# Tuning a nanobody against the Sphingomonas UPF0235 protein

The target was UPF0235 protein SCH01S_09_00140 from Sphingomonas.

Target sequence, possibly one domain of the protein: MTTLWSHTPDGLLLTVCVTPKASRTAITGTTPLPDGRTALTVRLAAPPVDGAPNTELTTFLAKALGVPKSAITLASGQTARVKTLRIEGPAEAVAGRLCGALER

Starting nanobody, numbered sequentially rather than by an antibody scheme: QVQLQESGGGLVQAGGSLRLSCAASGSIAGINMLTWYRQAPGKQREWVATMMRKGAQGYASSVEGRFTLSRDNAKNTVYLQMNSLKPEDTAVYYCNLKRGRASYWGQGTQVTVSS

In silico complex, binder last:
Amino acid sequence: MTTLWSHTPDGLLLTVCVTPKASRTAITGTTPLPDGRTALTVRLAAPPVDGAPNTELTTFLAKALGVPKSAITLASGQTARVKTLRIEGPAEAVAGRLCGALER
Amino acid sequence: QVQLQESGGGLVQAGGSLRLSCAASGSIAGINMLTWYRQAPGKQREWVATMMRKGAQGYASSVEGRFTLSRDNAKNTVYLQMNSLKPEDTAVYYCNLKRGRASYWGQGTQVTVSS
């Protein structure tokens, strides 16, 4: 499976794999997961304390994808390295911004 | 200007398969996004699947696991393999090709899935 994202009636679902305590916050690419999914790899500068990485992740991706912060919710993985995000917004525009971030 | 031509549509029974083709009049190597859409009668156009230039893909959840994108850069053609077809997959299928801010559309190919 090479699927990075999917669309549902409730929004775009994106799987991310986070690395906290990085020197700076950035999208770094994609990686295959053991279960056959593909995840977006994201480094986060935030320390792994009291949900700080999750807050930084949603703030960072909102800017990168051109949606309000309120449009991104954490569907699963609150305490896990691999997380699923739900992203509301025009699907074409969000996918285009994701493409730009990955294929600069 | 790039012209796109879809083909491969037709009538198929539920559970069957079709492969759609989208042939471009020029090179597709520099294209940012290659997307299939579909539109059923009386409904709005629905996004089906996208392939980015470097291979990342996205699918509508209604088709994930059943539909597969591929492409042949030498033939300037994108394919949509559609397996395990259902009556709700009945629609006109359009391919779309984006390069920068430019967007190009084909004329569409009809897919009809009978129960």

None of these binders was made or tested, so all structures and binding outcomes are computed predictions.

## CDR2 and its neighbors

Trial 1 made the binder change G55L, which likely lost heavily on predicted binding against the current lead, the starting design. G55, in the second complementarity-determining loop (CDR2), had only grazed target E103, and the variant could not be placed confidently on the target. So slight a contact did not explain the loss, but glycine allows unusual backbone angles that the loop may have needed. The change was dropped.

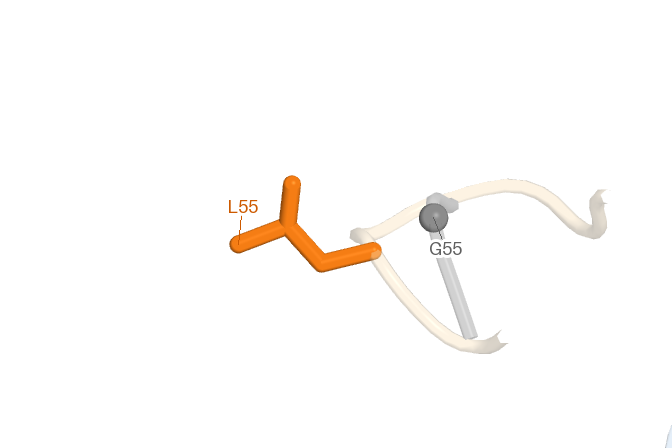
G55L, with the old side chain gray and the new one orange; target residues, blue in close-ups, are too distant to appear here. Each close-up shows one of several predicted models, with close polar atoms joined by dashes; a bond that most other predictions lack is treated as absent in the text.

Trial 2 paired M52Q with G58E and, by prediction, probably bound worse than the current lead. Binder M52 had rested against target W5, L98 and C99, while G58 had brushed W5. No reliable binding position emerged. Polar groups may have suited that hydrophobic surface poorly, though neither change could be blamed individually. Both were discarded.

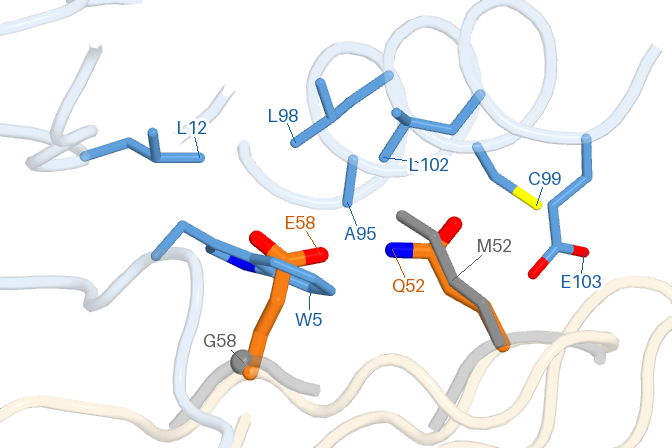
M52Q and G58E laid onto the earlier pose, with target W5, L98, C99 and L102.

In trial 3, G58R with Y59F, the modelled interaction lost much of its strength against the current lead. Binder Y59 had leaned on target T3 and formed backbone-to-backbone hydrogen bonds with W5 and H7. The new contacts were uncertain. Because phenylalanine preserves both ring and backbone, the bulky arginine was the likelier cause. Neither was kept.

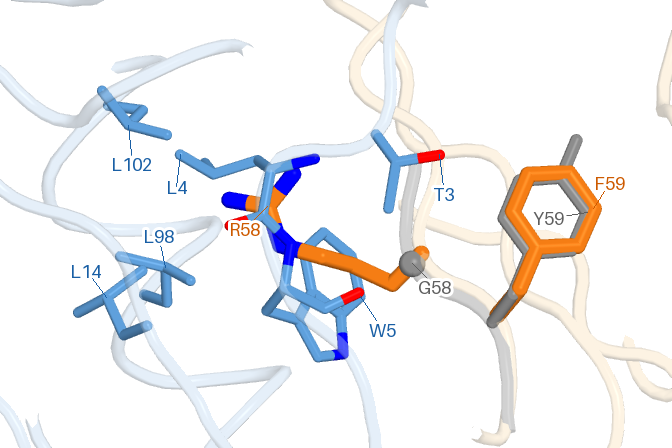
G58R and Y59F laid onto the earlier pose, with target T3, L4 and W5.

Trial 4, T50L with Y59R, likely lost to the current lead by a wide margin in predicted binding. Binder T50 had touched target W5, and Y59 had bonded to that residue's backbone. Both changes could have disturbed the fit around this tryptophan, but the variant's placement was too uncertain to tell. The pair was set aside.

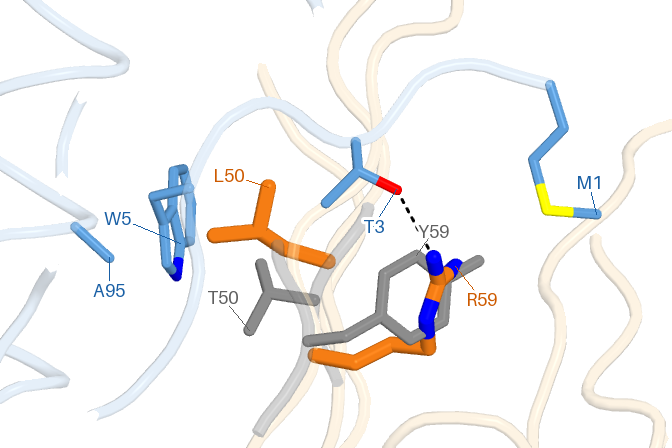
T50L and Y59R, with target M1, T3, W5 and A95.

Trial 5 introduced G55H and A56G, and the variant was expected to bind far worse than the current lead. Binder A56 had only skimmed target L4 and W5, and no dependable complex resulted. As in trial 1, losing G55 may have strained the loop, while the new glycine may have loosened it. Neither change survived.

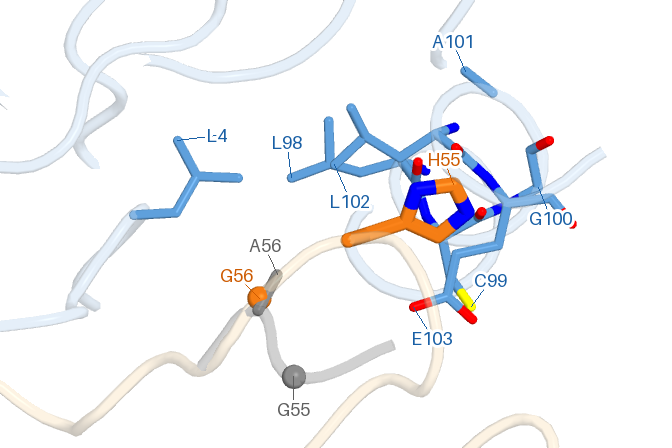
G55H and A56G laid onto the earlier pose, with target L4, L102 and E103.

With N32A and G58A in trial 6, the computed interaction weakened sharply against the current lead. Binder N32, in CDR1, had lightly touched target E103, much as G58 had touched W5. The variant had no settled position, and those faint contacts left the loss unexplained. Both changes were dropped.

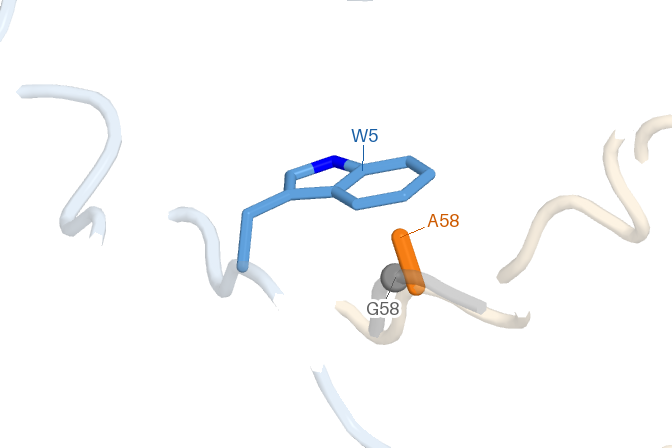
G58A laid onto the earlier pose, with target W5.

Trial 7 combined G58V and Y59K, which likely fell far behind the current lead on predicted binding. No trustworthy arrangement replaced the backbone pairing with target W5 and H7. Valine branches close to the backbone and may have obstructed that pairing, although the tyrosine ring that met target T3 was also gone. The starting design stayed ahead.

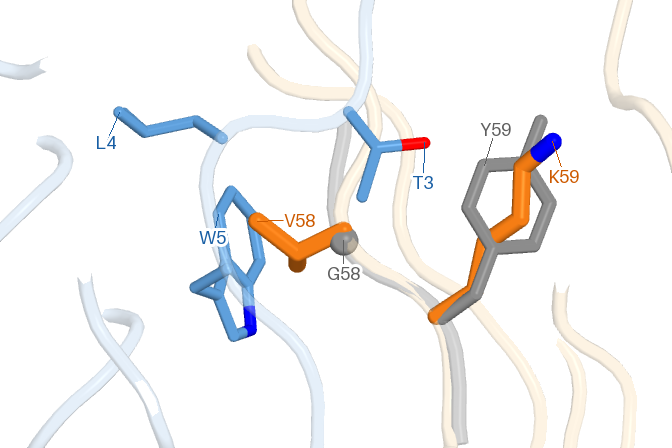
G58V and Y59K laid onto the earlier pose, with target T3, L4 and W5.

## Around the target's helix and N-terminal segment

Trial 8, M33H with M52F, probably bound far worse than the current lead in the prediction. Binder M33 had covered target A95, G96 and C99, while M52 had spanned the helix and W5. The variant's contacts could not be established. Rigid rings may have fitted less readily than flexible methionines, and both were discarded.

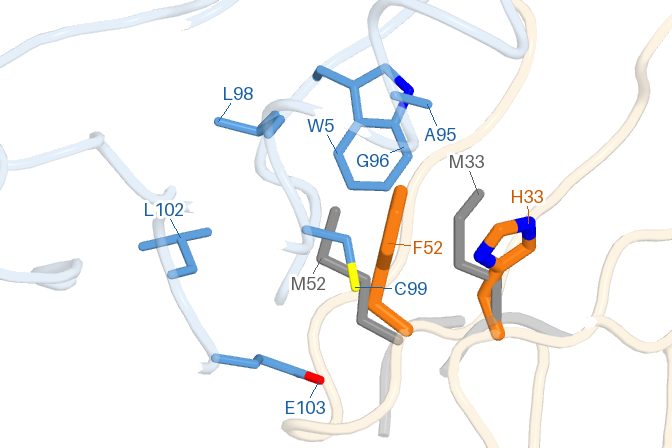
M33H and M52F laid onto the earlier pose, with target W5, A95, G96 and C99.

In trial 9, M52N alone cost the modelled interaction much of its strength against the current lead. With no reliable placement, the variant offered nothing definite in exchange for methionine's contacts with target W5, L98 and C99. Asparagine was plausibly too short and polar for that patch, so M52 stayed.

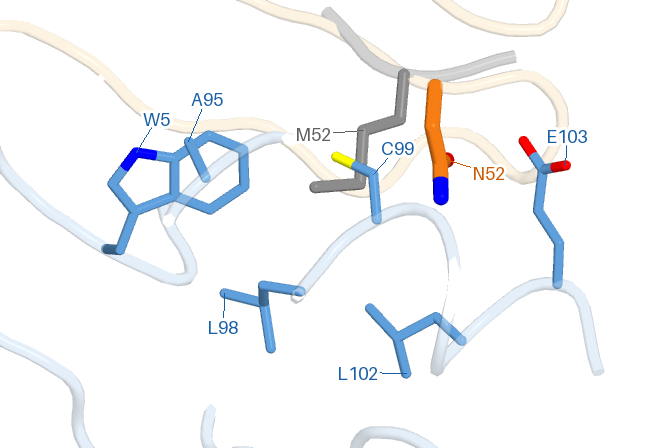
M52N, with target W5, L98, C99 and L102.

Trial 10, K54R with Q57H, likely lost heavily to the current lead on predicted binding. Binder K54 had lain against target E103 and made a backbone hydrogen bond to it, while Q57 had paired backbones with target L4. Such bonds can outlast a side-chain swap, so they did not explain why this variant lacked a clear binding position. Neither change was retained.

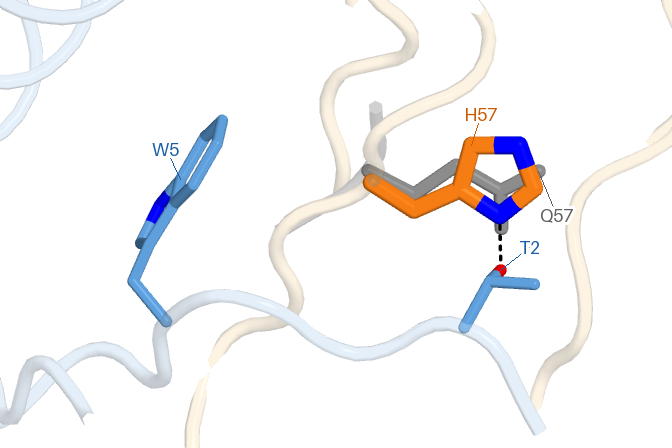
Q57H, with target T2 and W5.

Trial 11 made R53Q, predicted to bind about as well as the current lead. Binder Q53 kept the backbone hydrogen bond to target E103 but, being neutral, gave up arginine's salt bridge. The bridge from binder K98 to target E92 also disappeared. These charge pairs apparently added little, as is common where water competes for them. The change was not carried forward.

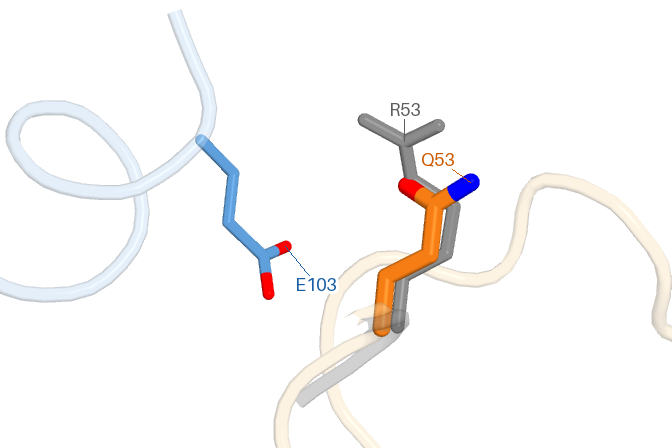
R53Q, with target E103.

With G58I in trial 12, the computed interaction lost a great deal of strength against the current lead. Glycine's light touch on target W5 gave way to an uncertain placement. This single change showed that binder position 58 mattered by itself. Every replacement so far, even alanine, had appeared in a losing variant, suggesting too little room for a side chain.

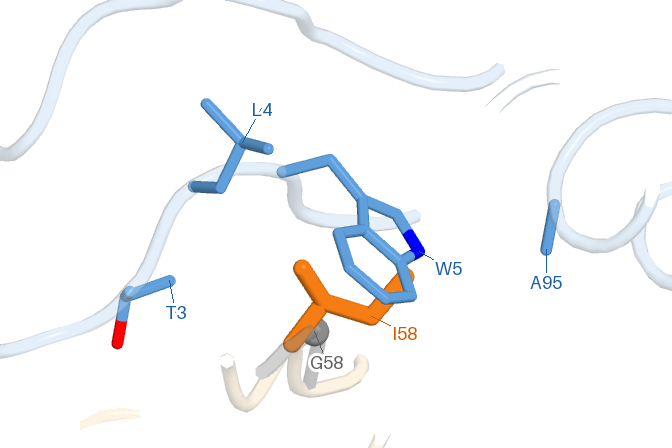
G58I laid onto the earlier pose, with target T3, L4, W5 and A95.

Trial 13, R53A with A56L, likely trailed the current lead badly on predicted binding. The new contacts were unresolved. Since trial 11 had suggested that the salt bridge to target E103 was dispensable, crowding by leucine near target L4 and W5 seemed the better explanation, though an unproven one. Both changes were dropped.

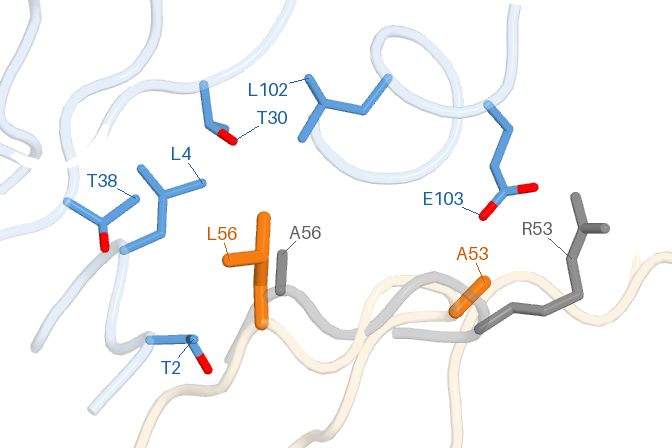
R53A and A56L, with target L4, T30, L102 and E103.

## CDR1 and the surface around target W5

Trial 14 paired I31F with Y59S and, by prediction, probably bound better than the current lead. Binder position 31 had no consistent target contact before or after. S59 gave up tyrosine's contact with target T3 but preserved the backbone bonds to W5 and H7, so the ring was dispensable here. The contacts did not explain the gain, and neither change could claim it alone. This variant became the current lead.

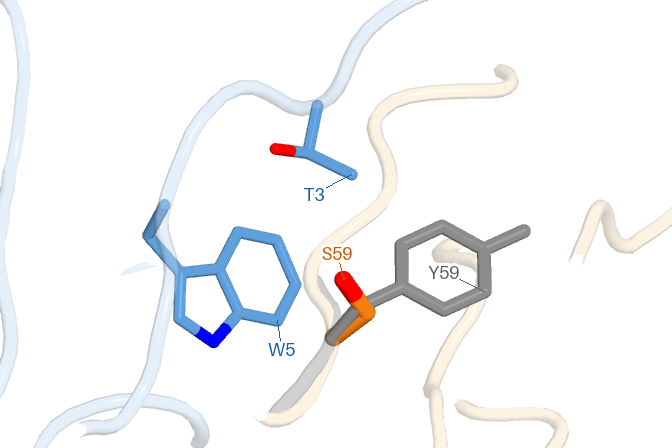
Y59S, with target T3 and W5.

In trial 15, adding T50K strengthened the modelled interaction over the current lead. Binder T50 had met target W5, whereas K50 lay against C99, and the nanobody shifted. Binder W47 gained contacts with target E92 and A95, and binder M52 reached target L102. Meanwhile, binder M33 left target A95 and G96, and binder Y37 lost its hydrogen bond to target E92. Lysine's long hydrocarbon stem may have helped the binder settle against the helix. The change joined I31F and Y59S in the current lead.

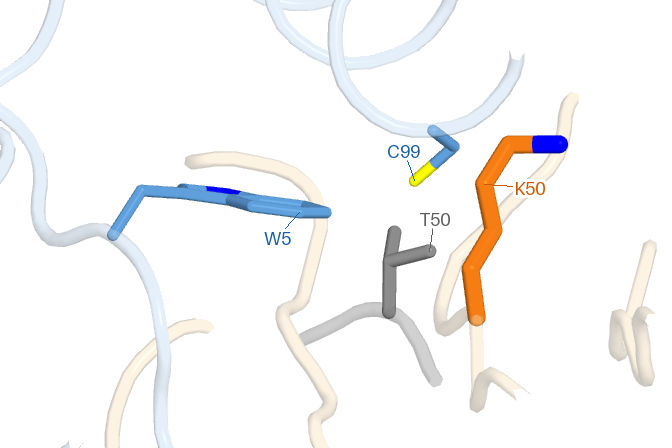
T50K, with target W5 and C99.

Trial 16, N32K, likely tied with the current lead on predicted binding. By then, binder N32 both touched target E103 and hydrogen-bonded to it. Lysine kept the touch but lost the bond, and formed no salt bridge despite its opposite charge. That hydrogen bond therefore seemed inessential, but without a gain, N32 stayed.

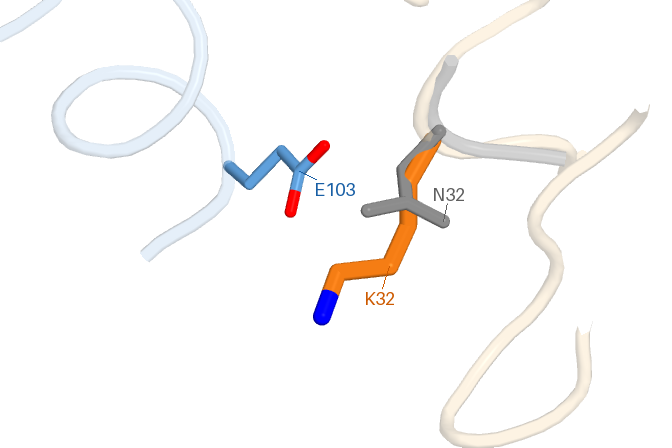
N32K, with target E103.

## The whole interface

The best design came from trial 15 and carried I31F, T50K and Y59S. It was predicted to bind far better than the start, with a confidently modelled interface.

Final sequence: QVQLQESGGGLVQAGGSLRLSCAASGSIAGFNMLTWYRQAPGKQREWVAKMMRKGAQGSASSVEGRFTLSRDNAKNTVYLQMNSLKPEDTAVYYCNLKRGRASYWGQGTQVTVSS

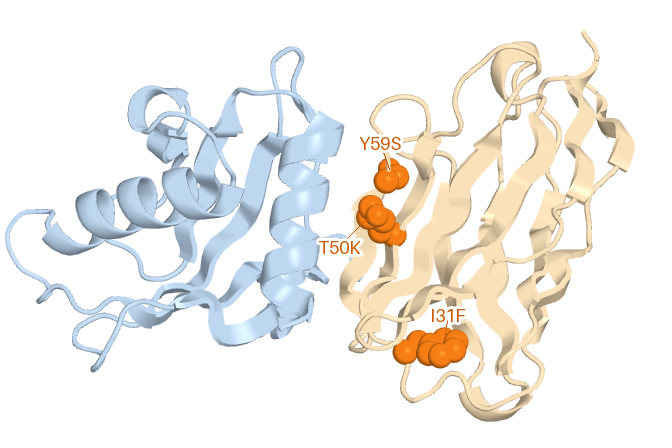
The final complex, with the target pale blue, the binder pale orange and side chains that differ from the start as orange spheres.

The predictions favored a binder that held both the target's N-terminal segment and its helix. Along the segment, binder Q57, S59 and S61 made backbone hydrogen bonds spanning target T2, L4, W5 and H7, while binder E64 engaged target S6 and H7. A small serine sufficed at position 59.

Against the helix and target W5, the favored side chains offered nonpolar surface: aromatic W47, flexible M33 and M52, and the long stem of K50. Binder N32 added a polar contact with target E103, but positive charge at position 32 or 53 brought no clear predicted benefit.

The clearest things to avoid were bulky replacements for binder G55 and G58 and a short polar residue at position 52, each disfavored in a single change. Rings at 33 and 52 and a larger residue at 56 were also suspect, though tried only in pairs. Overall, the predictions favored keeping CDR2's glycines and backbone pairing, with long, flexible side chains reaching the helix.